Substitutions in a minibinder against a Brevundimonas lipocalin

The target is a lipocalin family protein from Brevundimonas.

Target sequence: MSSMKLIAAAAALTVFAGTALADAPAPARSVTLSDFDGRWYEIARTPNRNQPSCTRLQIDIAAGSNGAYGITSTCNRTSGTPQVSRSTATSLNGANNRLRFRATSGAAGFVGAAQEFWVLDRADDYSWAILGTPGGNYFWLWTRSANPANRAALMARVRALGYTTSNAVQTGG

Starting binder: KIEFESEEERQEFKDILDEKAQKVNKQINELVFLKYKYPSNKKLVAELQKKIKKLKERYAELQALLDQA

None of these binders has been made or assayed; structures and binding effects alike are predictions.

The first candidate carries N29Q and F33L, in the binder's first helix. Asn29 rests on the target's Pro134 and hydrogen-bonds to its Gly135 backbone, while Phe33 grazes Leu92 and Glu116. The variant shows essentially unchanged predicted binding, so the starting design remains the reference. In a shifted pose, Gln29 bonds to target Gln115 and Leu33 meets Glu116 and Pro134, apparently an even trade.

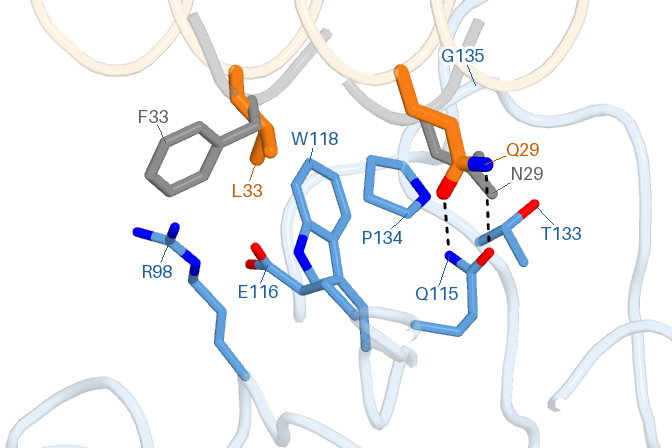
N29Q and F33L near Gln115, Glu116 and Pro134, with old side chains gray, new ones orange and target residues blue. Only one of the repeated predictions is pictured each time, with dashes for its possible hydrogen bonds; the text goes by what most predictions agree on, which may be fewer bonds.

Next come K14L and K56R. Lys14 has no steady contact; Lys56, on the second helix, salt-bridges to the target's Asp23 and hydrogen-bonds to its backbone at Leu21, Ala22 and Gly135. Modelled binding rises sharply, and this becomes the reference. Arg56 keeps the salt bridge and the bonds to Ala22 and Gly135, while binder Gln22 and Tyr36 gain hydrogen bonds to target Tyr138 and Asp23. Leu14 makes no steady contact but may stabilize its helix, so neither substitution can take sole credit.

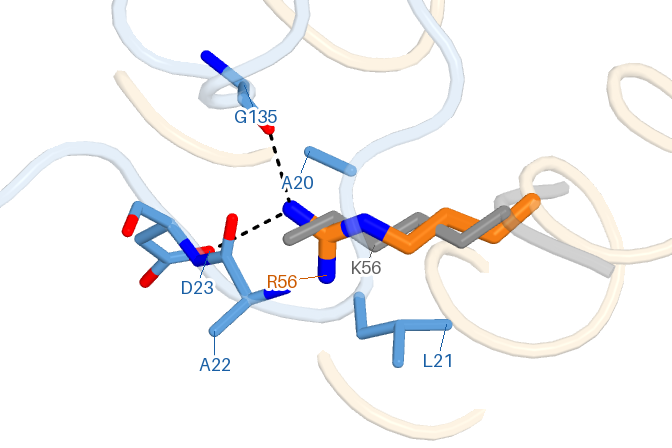
K56R beside target Leu21, Ala22, Asp23 and Gly135.

E19A, Q22H, R56Q and Y59R arrive together. Glu19 brushes the target's Arg49, Gln22 and Tyr59 hydrogen-bond to its Tyr138, and Arg56 pairs with its Asp23. The combination is predicted to reduce affinity greatly. The binder has no reliable placement, plausibly because a salt bridge and both partners of Tyr138 change at once.

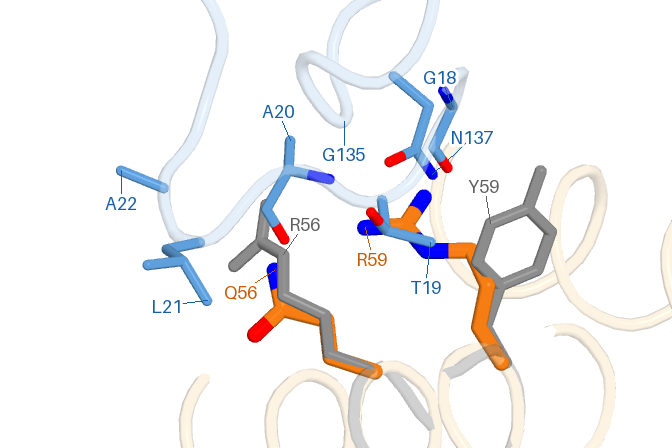
Y59R and R56Q overlaid on the reference pose, near target Thr19, Ala22 and Asn137.

Another candidate combines N25L, F33M, K35Y and R56W. Asn25 hydrogen-bonds to the target's Asn137, Phe33 lies against its Leu92 and Glu116, and Lys35 and Arg56 both pair with its Asp23. With these substitutions, the complex is expected to form far less readily. No convincing pose emerges, perhaps because Asp23 loses both positive partners and leucine cannot reproduce the bond to Asn137.

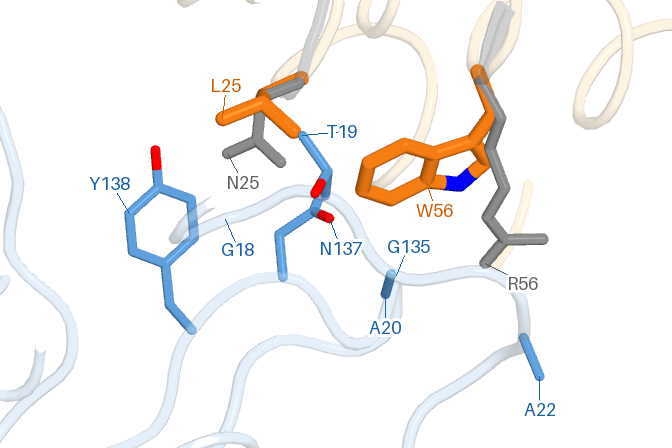
R56W and N25L overlaid on the reference pose, near target Gly135, Asn137 and Tyr138.

R56V and D67G replace the arginine paired with the target's Asp23 and an aspartate away from the interface. Predicted engagement wanes severely. The binder's position becomes uncertain. Valine is too short and nonpolar to take over from arginine, though glycine could also fray the helix end.

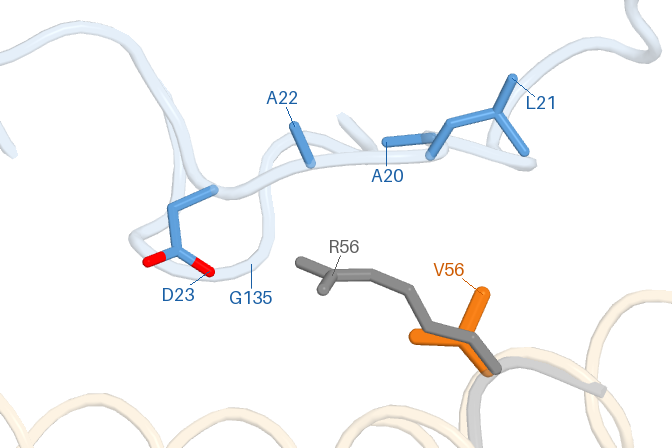
R56V overlaid on the reference pose, beside target Ala22, Asp23 and Gly135.

D18N and E57A remove two acids: Asp18, salt-bridged to the target's Arg49, and Glu57, which has no steady partner. They leave the modelled hold much looser than the reference's. There is no trustworthy pose to inspect, and the pairing does not reveal whether the lost salt bridge, an indirect effect of Ala57 or both are responsible.

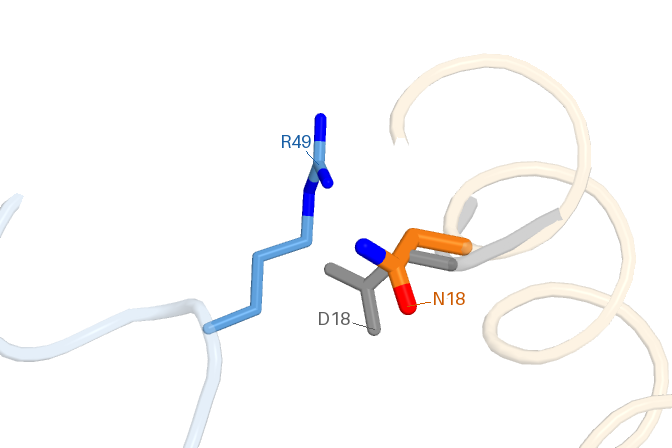
D18N overlaid on the reference pose, beside target Arg49.

E19L and N29H alter the glutamate brushing the target's Arg49 and the asparagine lying on its Pro134 and Gly135. The variant shows far poorer predicted binding. Its docking is unresolved. Histidine's rigid ring may fit badly where flexible glutamine was accommodated, but losing Glu19 could also matter.

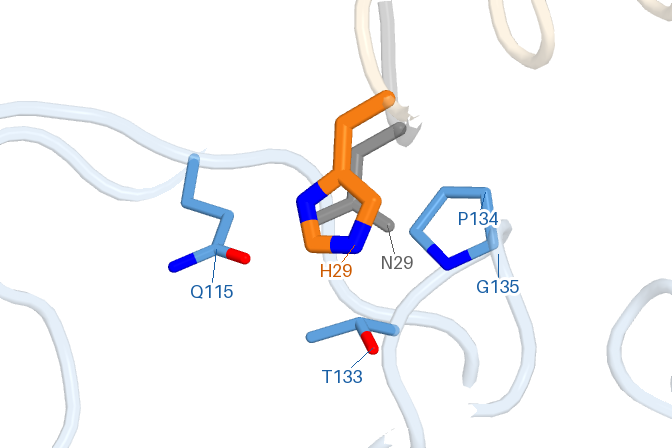
N29H overlaid on the reference pose, near target Gln115, Pro134 and Gly135.

E30A and F33A trim Glu30, which has no steady contact, and Phe33, which leans on the target's Leu92 and Glu116. Computed binding rises, and both enter the reference. Ala33 only skims target Arg98, Glu116 and Pro134, and binder Gln22 loses contact with Arg49. The contacts do not explain the gain; alanine's preference for helices, or one less acid near target Glu116, may help.

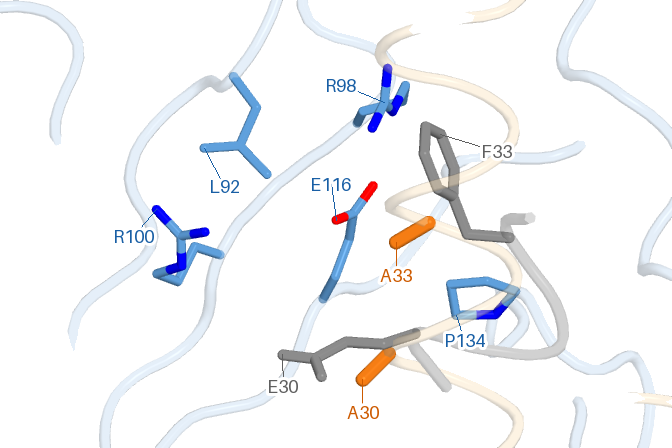
F33A and E30A near target Leu92, Arg98, Glu116 and Pro134.

D18A and V32F change the partner of the target's Arg49 and a valine nestled against its Asp23, Pro134 and Gly135. This pair is predicted to be strongly affinity-reducing. The binder finds no dependable seat. Phenylalanine probably overfills the valine's niche, although Ala18 also gives up any polar contact.

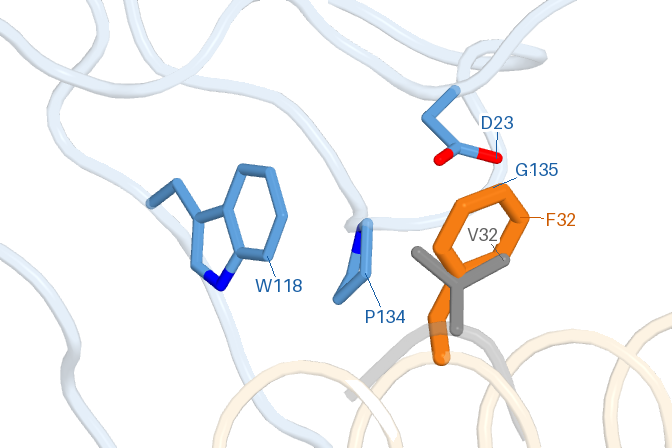
V32F overlaid on the reference pose, among target Asp23, Trp118, Pro134 and Gly135.

S6G and L14V affect a loop serine clear of the target and a leucine that now just reaches its Arg49. The complex should form about as readily, by prediction, and the reference stays. Gly6 remains clear and Val14 keeps the glancing contact, as suits peripheral positions.

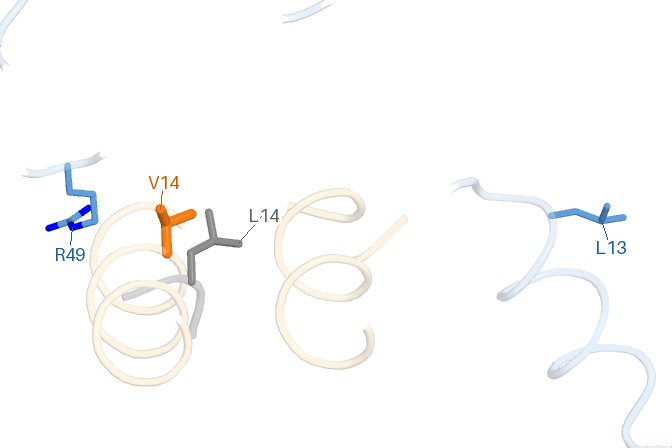
L14V near target Leu13 and Arg49.

V32Q and A60Q enlarge the valine against the target's Pro134 and an alanine that skirts its Thr19. Modelled engagement falls off steeply. No pose can be trusted. A longer, polar side chain likely suits the proline surface poorly, though Gln60 might add crowding of its own.

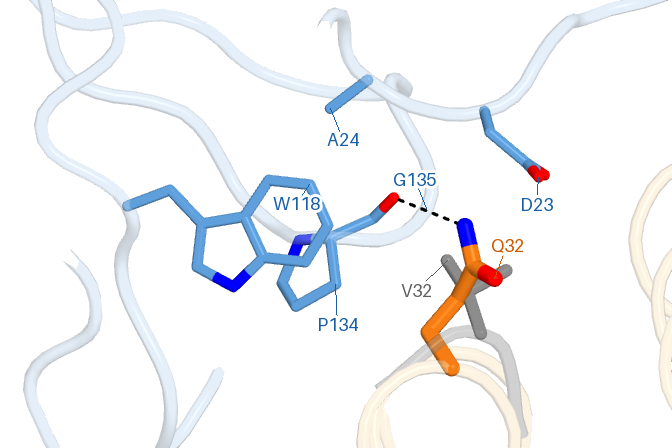
V32Q among target Asp23, Trp118, Pro134 and Gly135.

E5Y, E8P, K35R and R56M replace two glutamates outside the interface and both partners of the target's Asp23. The predicted hold becomes much looser. The complex is poorly defined. Methionine has length but lacks the charge and hydrogen-bond donors of Arg56, and Pro8 may disturb the first helix.

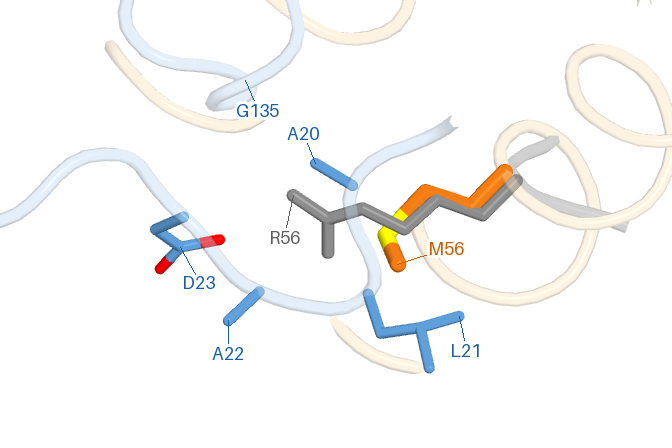
R56M overlaid on the reference pose, beside target Leu21, Asp23 and Gly135.

K35N and A69L change a lysine salt-bridged to the target's Asp23 and the binder's free terminal alanine. Predicted binding is about the same, and neither is kept. Neither new residue touches the target steadily, so this salt bridge looks dispensable, perhaps because Arg56 still serves Asp23.

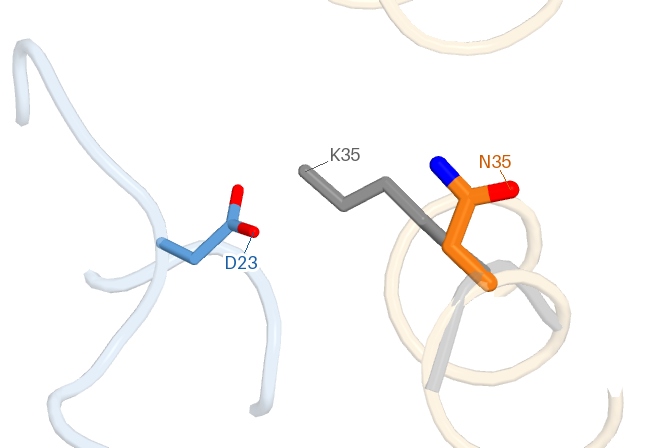
K35N beside target Asp23.

The next candidate has F13Y, D18N, R56K and A64S. Phe13 and Ala64 lie off the interface, while Asp18 and Arg56 pair with the target's Arg49 and Asp23, respectively. Binding rises in the model, and all four join the reference. Asn18 stays against Arg49 and hydrogen-bonds to target Asn50, and Lys56 keeps the salt bridge and backbone bonds. The pose shifts, letting binder Lys26 bond to the target backbone at Val111 and Ala114 and binder Tyr59 lean on Tyr138. These additions may explain the gain, though no substitution is isolated. Evidently D18N, seen earlier with E57A, is not harmful in every setting.

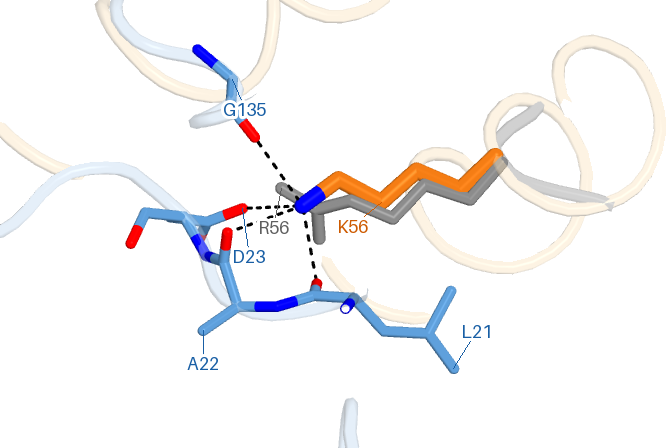
R56K beside target Leu21, Ala22, Asp23 and Gly135, with the previous binder overlaid on the new pose.

N18E and V32F replace the asparagine bonded to the target's Asn50 and the valine on its Pro134. The computed effect is a large loss of affinity. Placement is again uncertain. Both candidates with Phe32 fare badly, which points toward crowding, but both also alter position 18.

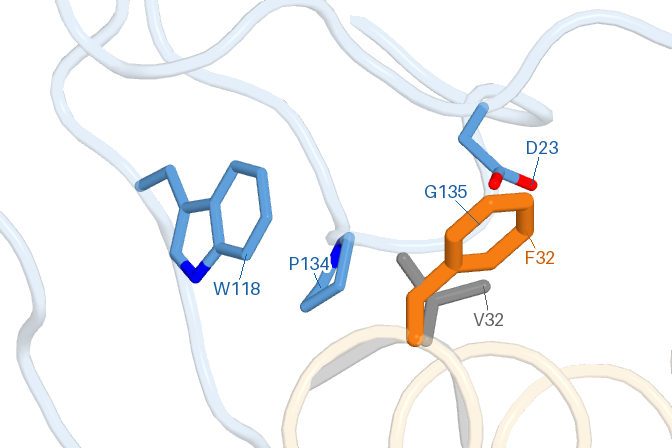
V32F overlaid on the reference pose, near target Asp23, Trp118 and Pro134.

K56E and L66W change the lysine paired with the target's Asp23 and a leucine that grazes its Arg49. The complex is predicted to form much less readily. No credible arrangement appears. Glutamate would face a like charge and backbone carbonyls to which it cannot donate hydrogen bonds, a likelier cause than the peripheral tryptophan.

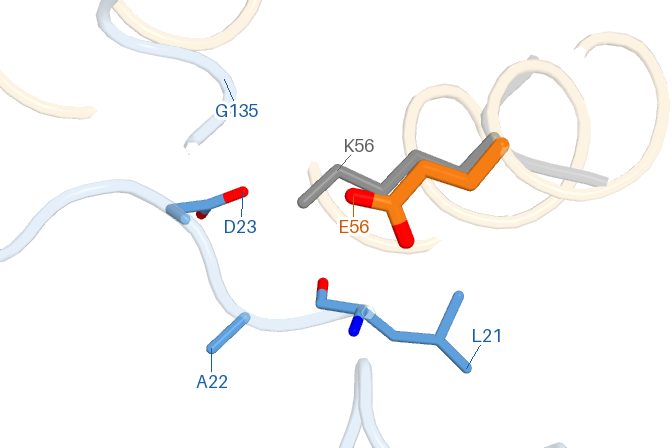
K56E overlaid on the reference pose, beside target Ala22, Asp23 and Gly135.

A33E and Y36I alter the alanine near the target's Glu116 and a tyrosine spanning its Ala26, Arg98 and Trp118. Expected engagement weakens greatly. Glu33 sits close to the like-charged Glu116, and Ile36 retains only Trp118. The pose shifts, costing binder Lys26 its backbone bonds and Val32 its contact with target Gly135. Repulsion and lost aromatic surface probably both contribute.

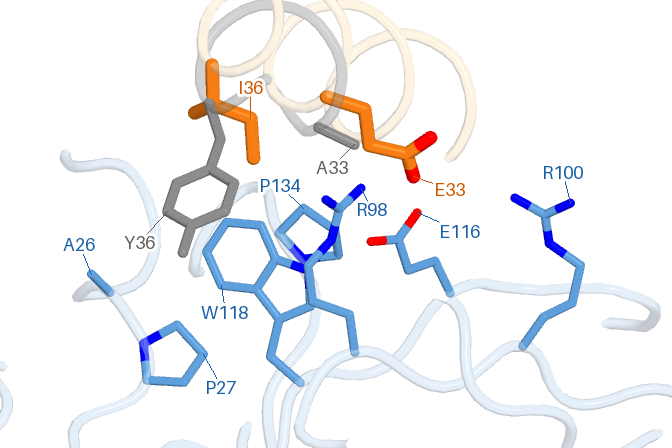
Y36I and A33E near target Ala26, Arg98, Glu116 and Trp118.

The best design carries F13Y, K14L, D18N, E30A, F33A and A64S, with position 56 back at lysine. It is predicted to bind far better than the start, through a confidently modelled interface.

Final binder: KIEFESEEERQEYLDILNEKAQKVNKQINALVALKYKYPSNKKLVAELQKKIKKLKERYAELQSLLDQA

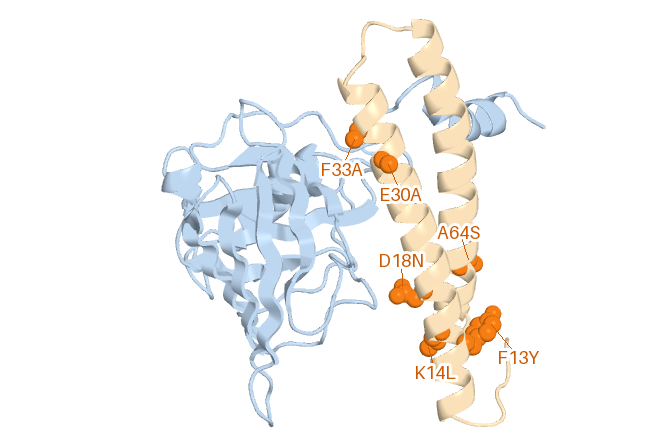
The final complex, with the target pale blue, the binder pale orange and side chains differing from the start as orange spheres.

Against this target, the predictions favor lysine or arginine at binder position 56, meeting target Asp23 and the neighboring backbone. Every candidate with something else there fares far worse, though always alongside other substitutions. They also favor compact Val32 and an amide at 29 against the target's Pro134, aromatic Tyr36 over its Trp118, and a small, uncharged residue at 33.

Polar contacts complete the favored interface: binder Gln22, Asn25 and Tyr59 engage target Asn137 and Tyr138, binder Lys26 reaches the target backbone at Val111 and Ala114, and aspartate or asparagine at 18 sits against target Arg49. Positions 14 and 35 look more forgiving. The predictions argue against bulky or polar replacements for Val32, and against acids facing the target's Asp23 or Glu116.